Edits to a minibinder against a GspE N-terminal domain protein

Target, a type II secretion system protein GspE N-terminal domain-containing protein from Planctomycetota: MGVRLGELMVHKGLLSEDERNAILEAQLESGRPFGLLAEQMFGVSPRDVEQIWAEQFAELAEKIDPCTSSAAPEALACIERRQAWQFRTVPMRFEGSELVIATDAASLPRAMRFVGWRIARPCRFVLADPDALSMALQTYYPMAGLDSRTLAELTRDVSR

Starting design, a minibinder of 82 residues: MSREAEELLREVREMVREAREIARERKGEPSSDEVADKVYRAMLKAEDPEAGLEARRKLQRLASLLGMTPRELVERLDREER

Here is the predicted structure of the unmutated complex.
Amino acid sequence: MGVRLGELMVHKGLLSEDERNAILEAQLESGRPFGLLAEQMFGVSPRDVEQIWAEQFAELAEKIDPCTSSAAPEALACIERRQAWQFRTVPMRFEGSELVIATDAASLPRAMRFVGWRIARPCRFVLADPDALSMALQTYYPMAGLDSRTLAELTRDVSR
Amino acid sequence: MSREAEELLREVREMVREAREIARERKGEPSSDEVADKVYRAMLKAEDPEAGLEARRKLQRLASLLGMTPRELVERLDREER
Repeated sequence: MGVRLGELMVHKGLLSEDERNAILEAQLESGRPFGLLAEQMFGVSPRDVEQIWAEQFAELAEKIDPCTSSAAPEALACIERRQAWQFRTVPMRFEGSELVIATDAASLPRAMRFVGWRIARPCRFVLADPDALSMALQTYYPMAGLDSRTLAELTRDVSR
Repeated sequence: MSREAEELLREVREMVREAREIARERKGEPSSDEVADKVYRAMLKAEDPEAGLEARRKLQRLASLLGMTPRELVERLDREER
């Protein structure tokens, strides 16, 4: 059982314990997600809510070293090189019909939205260290002539 | 359609309806794209991460059974209910 979103938000100082309890009571009436109510009732930023959720996921997620696990060519073909770098995702393999995709915790909210919306198949995320993920991106989706300015511009363009 | 697919469809329609209502509160009539965004953002806001993951798995399973992406599915369901 993982740490609950509200407990983490209190630990991080985004909510007080009294505010957490108020959200839980409001949930009983509305059935709305805890993080949405934190935003609406107490002004917690959406970015913070998503990042705290990603931290929870990281406690539960399968971990992978994408540099020591070979990625299957048919999995890699599911996304384009630009998308792989833009969203920091490396499709590693299929398990049955499910595509297993490596990303890192910081990238997870964007990756979930991108992959969940664009890929016509079930997907599951596994987490890698950011440095190992970067090495795997270069290995499987090499970007000849890429400089840090161009990479930063590509990653910023996705945020809108 | 199988019993599993019928149950998933009912659950995903409820997800879409709830997301549409949330999106409508911010602005008048939301586009189906805005509704779809709210579906996935709600999953990232669940207090229990396992509940968010289970909702996501249900959406993905139904989309796979119907041969479309989850986004296409949510947008289609939202348009059908307008």

The site combined nonpolar surface, including target L36, W53, F57, M112, W117 and F125, with charged residues such as target R32, E39, E50 and R113. The starting binder met it mainly through helices 2 and 3, while helix 1 reached target R32 and L36 and helix 4 lay against target W117. All structures and outcomes described here were computed rather than measured, and real binding may differ.

According to the structural model, M43V/T69W/P70T greatly decreased binding. In the starting design, binder M43 grazed target W53, loop residue T69 rested on target R118 and A120, and P70 in helix 4 lay against target W117. The variant could not be placed reliably on the target, so its contacts were unknown. A bulky indole in the loop or the loss of the rigid proline may have disturbed the approach to helix 4, but no single edit could be blamed.

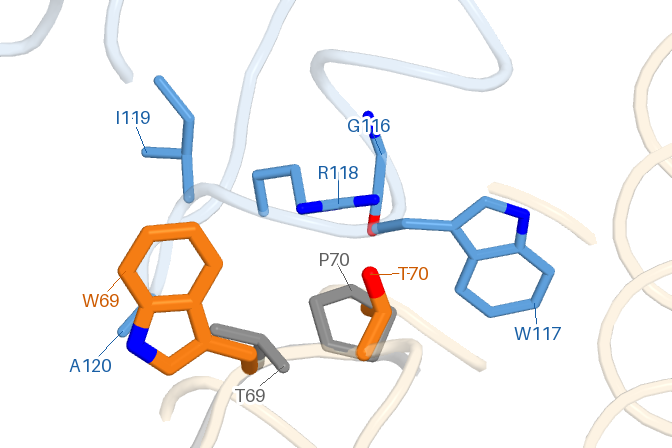
T69W and P70T, with the variant laid onto the earlier design's pose near target W117, R118 and A120 (old side chains gray, new ones orange, target residues blue). These views use one predicted model apiece and draw its polar contacts as dashes; some don't hold up in repeat predictions, and the text doesn't count them.

The predicted outcome of R41Q was no real change in binding. Binder R41, in helix 2, had formed a salt bridge with target E50 while lying against the like-charged target R113. Glutamine made no steady contact, and binder P70 lost its packing on target W117. Removing an attraction and a repulsion together may have left the balance even. The starting design was kept.

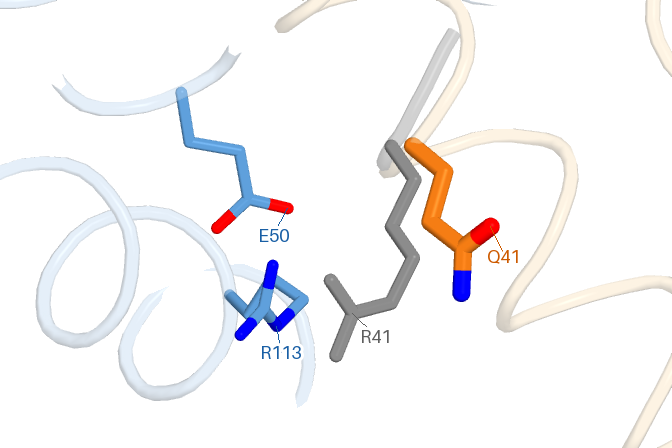
R41Q beside target E50 and R113.

As a result of Y40W, modelled affinity held. The helix 2 tyrosine had packed against target M112, R113 and W117. Tryptophan kept the latter two but lost M112, and binder R56 came away from target F125. A larger aromatic ring thus appeared to be tolerated without offering an advantage, and the edit was not carried forward.

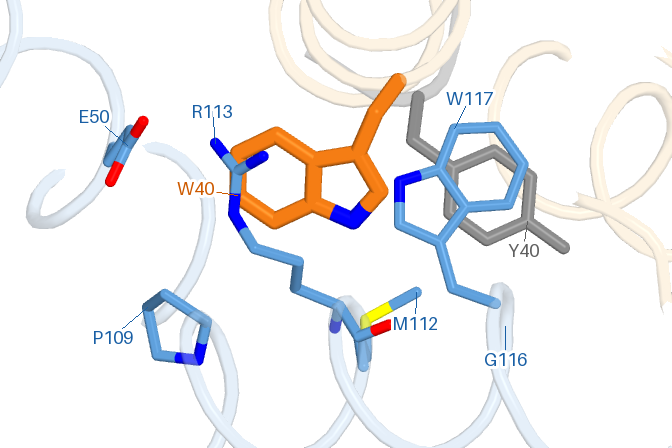
Y40W among target M112, R113 and W117.

Following E25A/K38S/Q60F, the complex was predicted to be far less stable, and no dependable binding arrangement emerged. Binder E25 had formed a salt bridge with target R32, and binder Q60 had touched target P122 and hydrogen bonded to the backbone of C123. Binder K38 had no steady partner. Neither alanine nor phenylalanine can supply those polar side-chain interactions, which may explain the loss, although the edits were not separated.

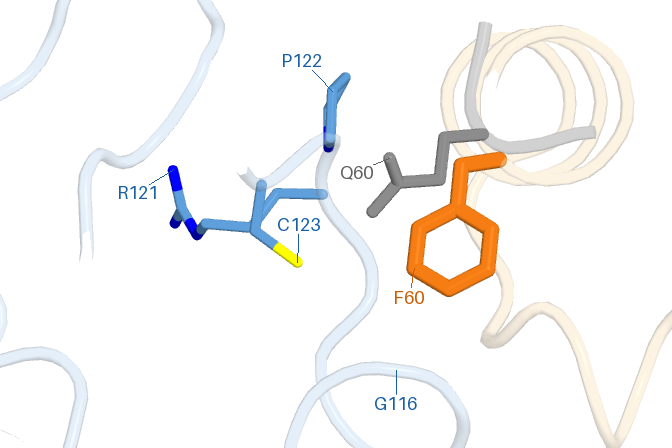
Q60F near target R121, P122 and C123.

The model indicated that E25D/D37Y/R71A also greatly decreased binding, again leaving the binder's placement uncertain. The edits shortened the acid paired with target R32, put a large ring where binder D37 had brushed target R113 and W117, and removed a helix 4 arginine that leaned on W117. Any of these could have contributed. The starting design remained the best design so far.

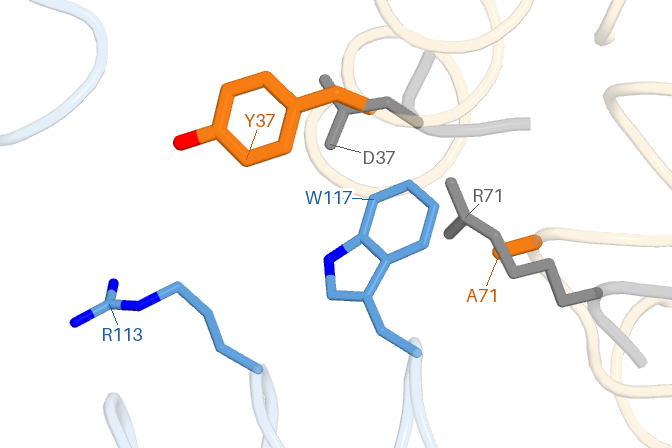
R71A and D37Y near target R113 and W117.

The outcome of R56F was a computed gain in binding. Binder R56, in helix 3, had lain against target M112 and F125 and donated a hydrogen bond to the backbone of C123. Phenylalanine gave up that bond and settled against target M112 and G116. This largely nonpolar patch probably suited an aromatic ring better than a charged group, which is costly to withdraw from water. R56F was carried forward.

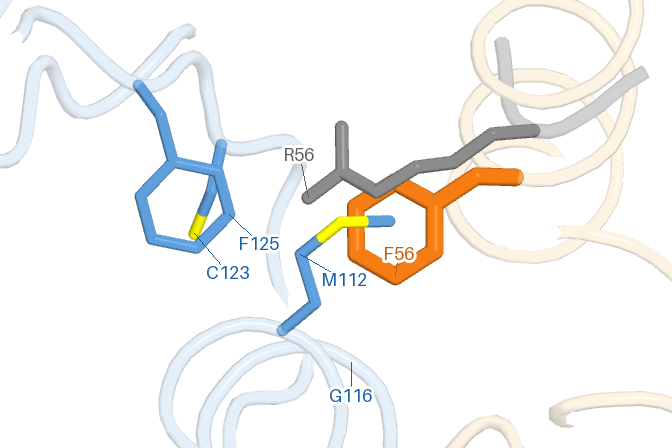
R56F among target M112, G116, C123 and F125.

With K45Y, predicted affinity decreased. Binder K45, in helix 2, had packed against target G35, L36 and V49 and formed a salt bridge with E39. Tyrosine kept that packing and a backbone hydrogen bond to target G35, and reached target E50, but could not form the salt bridge. Binder R41 switched from target E50 to E39, and binder I22 left target L36. These changes together may have outweighed the added packing, and the variant was set aside.

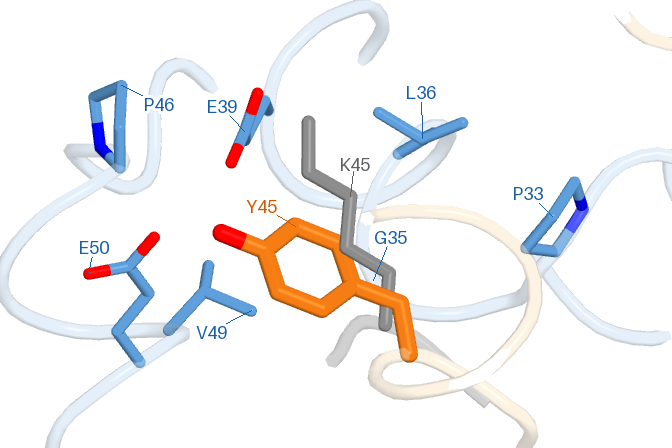
K45Y near target G35, L36, E39, V49 and E50.

Following Y40R, the modelled complex was less stable. In the best design so far, binder Y40 hydrogen bonded to the backbone of target P109 and lay against M112, R113 and W117. Arginine gained a salt bridge with target E50, but lost the P109 and M112 contacts and brought positive charge close to target R113. The new ion pair apparently did not repay that repulsion and the missing ring, so tyrosine stayed.

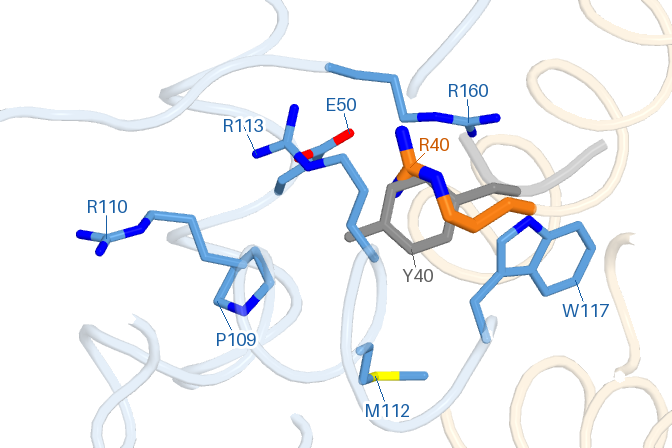
Y40R among target E50, P109, M112, R113 and W117.

According to the structural model, K38G/K45Y/E50R increased binding, and all three edits were carried forward. Binder Y45 again lay on target G35, L36 and V49, but now hydrogen bonded to E39, the lysine's former partner. Binder position 38 had no steady contact before or after, binder position 50 touched target L60 with either side chain, and binder Y40 lost its contacts with target P109 and M112. Since K45Y alone had been unfavorable, one or both accompanying edits presumably made the difference, though the contacts did not show how.

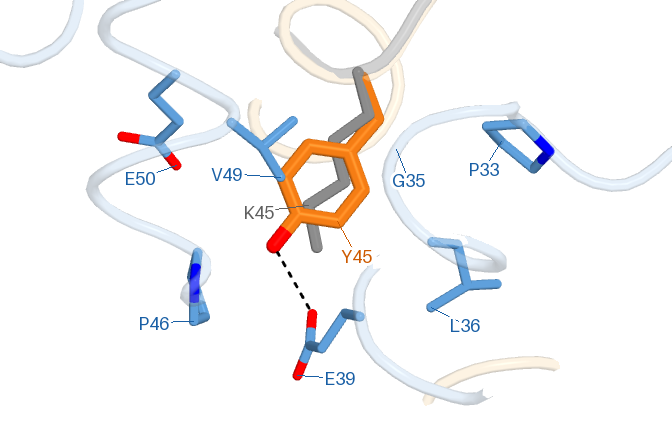
K45Y in the combined variant, near target G35, L36, E39 and V49.

The expected outcome of L53I was a gain in binding. In the best design so far, this helix 3 leucine touched only target F57, whereas isoleucine contacted both target W53 and F57. Binder Y45 also gained packing on target E50. Leucine and isoleucine are alike in size and hydrophobicity, so branching nearer the backbone probably gave a better fit against the two rings. The edit was retained.

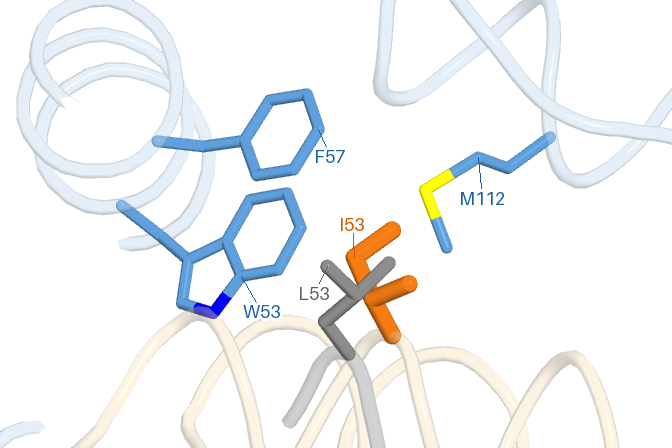
Binder L53I beside target W53, F57 and M112.

As a result of D37L/E47M/P70L, computed affinity decreased. Binder D37 had by then formed a salt bridge with target R113, which leucine only skimmed. In the loop after helix 2, M47 packed against target F34, where glutamate had made slight contact. Binder L70 kept the proline's contact with target G116 and added a backbone hydrogen bond. Elsewhere, packing on target W117 grew, but binder M43 lost its backbone hydrogen bond to target W53 and binder L44 left target P109. The losses may have outweighed the gains, and none of the edits was kept.

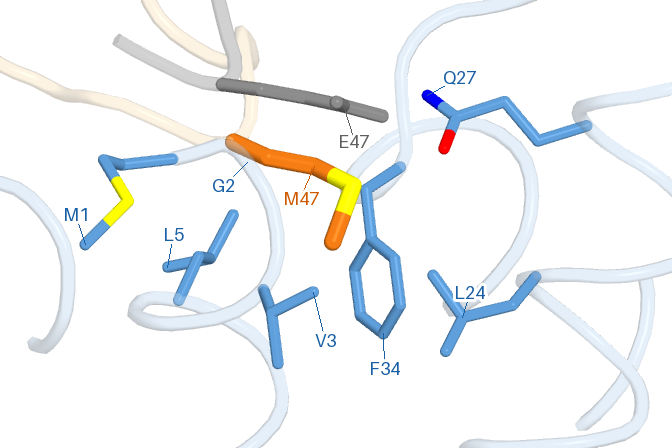
E47M near target L5, Q27 and F34.

Following E47I, the predicted complex was far less stable, and the edit was dropped. Binder E47 had only brushed target Q27, F34 and Q56, while isoleucine packed against target R4 and F34 and made a backbone hydrogen bond with L5. Other contacts were gained too, but binder Y45, P49 and T69 parted from target E50, F57 and W117, respectively. The binder may have shifted to accommodate the loop, although the contacts did not explain so large a loss.

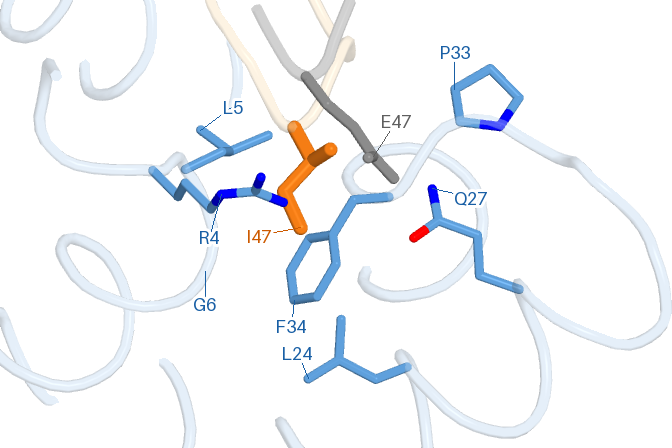
E47I near target R4, L5 and F34.

In the structural model, D48E greatly decreased binding. The loop aspartate had no steady target contact, and the longer glutamate reached target R4 to form a salt bridge. Packing on target W117 also increased. However, binder M43 lost its backbone hydrogen bond to target W53, and binder L44 came away from target P109 and M112. A peripheral ion pair may therefore have been gained at the expense of more central contacts. Aspartate was kept.

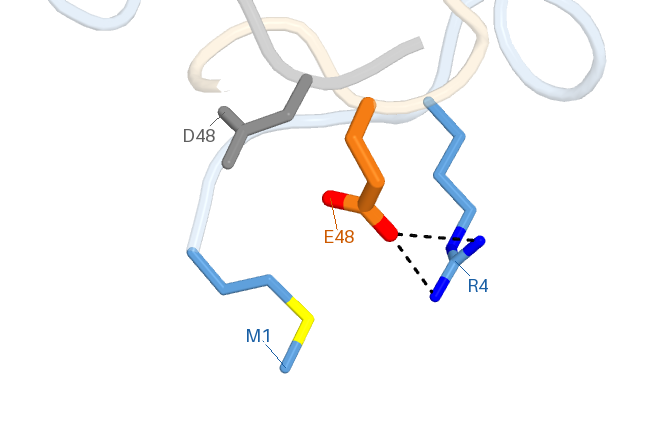
D48E beside target M1 and R4.

The outcome of E18Y/Y45M/E47V was a predicted gain in binding, making this the best design so far. Binder E18, in helix 1, had lacked a steady partner, whereas tyrosine rested on target P33. Binder M45 also reached P33 and kept target G35 and L36, giving up V49, E50 and the hydrogen bond to E39. Binder R41 now paired with target E39 and was no longer close to target R113, while binder V47 made only glancing contact. Nonpolar cover of P33 and better charge pairing were plausible causes, but no edit was isolated.

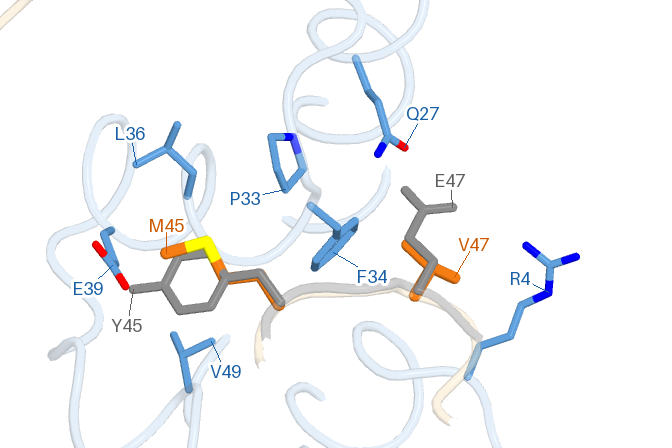
Y45M and E47V near target Q27, P33, F34, L36 and E39.

As a result of L44V/I53W/Q60W, modelled affinity fell sharply. Binder L44 had fitted among target E50, W53, P109 and M112, of which the smaller valine reached only W53. Tryptophan at binder position 53 kept target F57 but exchanged target W53 for M112 and F125, and binder F56 lost its own contact with F125. Binder W60 spread across target V115, G116 and R121 to C123, hydrogen bonding to the backbone of R121 instead of C123. Underfilling one position while enlarging two others may have spoiled the fit, and the variant was rejected.

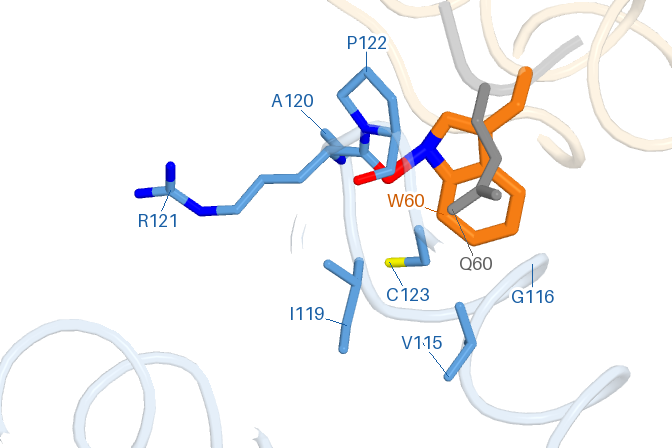
Q60W among target V115, G116, R121, P122 and C123.

The best design overall carried E18Y/K38G/K45M/E47V/E50R/L53I/R56F. Its interface was modelled with confidence, and it was predicted to bind far better than the starting design.

Final sequence: MSREAEELLREVREMVRYAREIARERKGEPSSDEVADGVYRAMLMAVDPRAGIEAFRKLQRLASLLGMTPRELVERLDREER

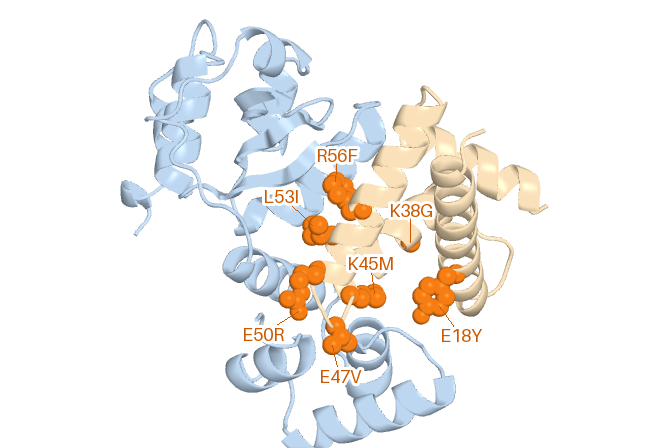
The whole final complex, with the target pale blue, the binder pale orange and the side chains that differ from the start as orange spheres.

The predictions favored a closely fitted nonpolar center, with binder L44, P49, I53 and F56 covering target W53, F57, M112 and F125. The clearest evidence, from single edits, supported phenylalanine at binder position 56 and isoleucine at 53. Binder position 40 did better with an aromatic ring than with arginine beside target R113, whereas position 41 tolerated a neutral glutamine. Binder Y18 and M45 against target P33 were favored as part of a combined change.

Around that center, the favored design kept binder acids E25 and D37 opposite target R32 and R113, binder Q60 bonded to the backbone of target C123, and binder T69, P70 and R71 around target G116 and W117. These positions were edited only in combinations, so their individual importance remained uncertain. The predictions disfavored isoleucine at binder position 47, glutamate at 48, and shrinking L44 while adding tryptophans to helix 3. New contacts, particularly with target R4 at the edge of the site, were no sign of better predicted binding when established packing was lost alongside them.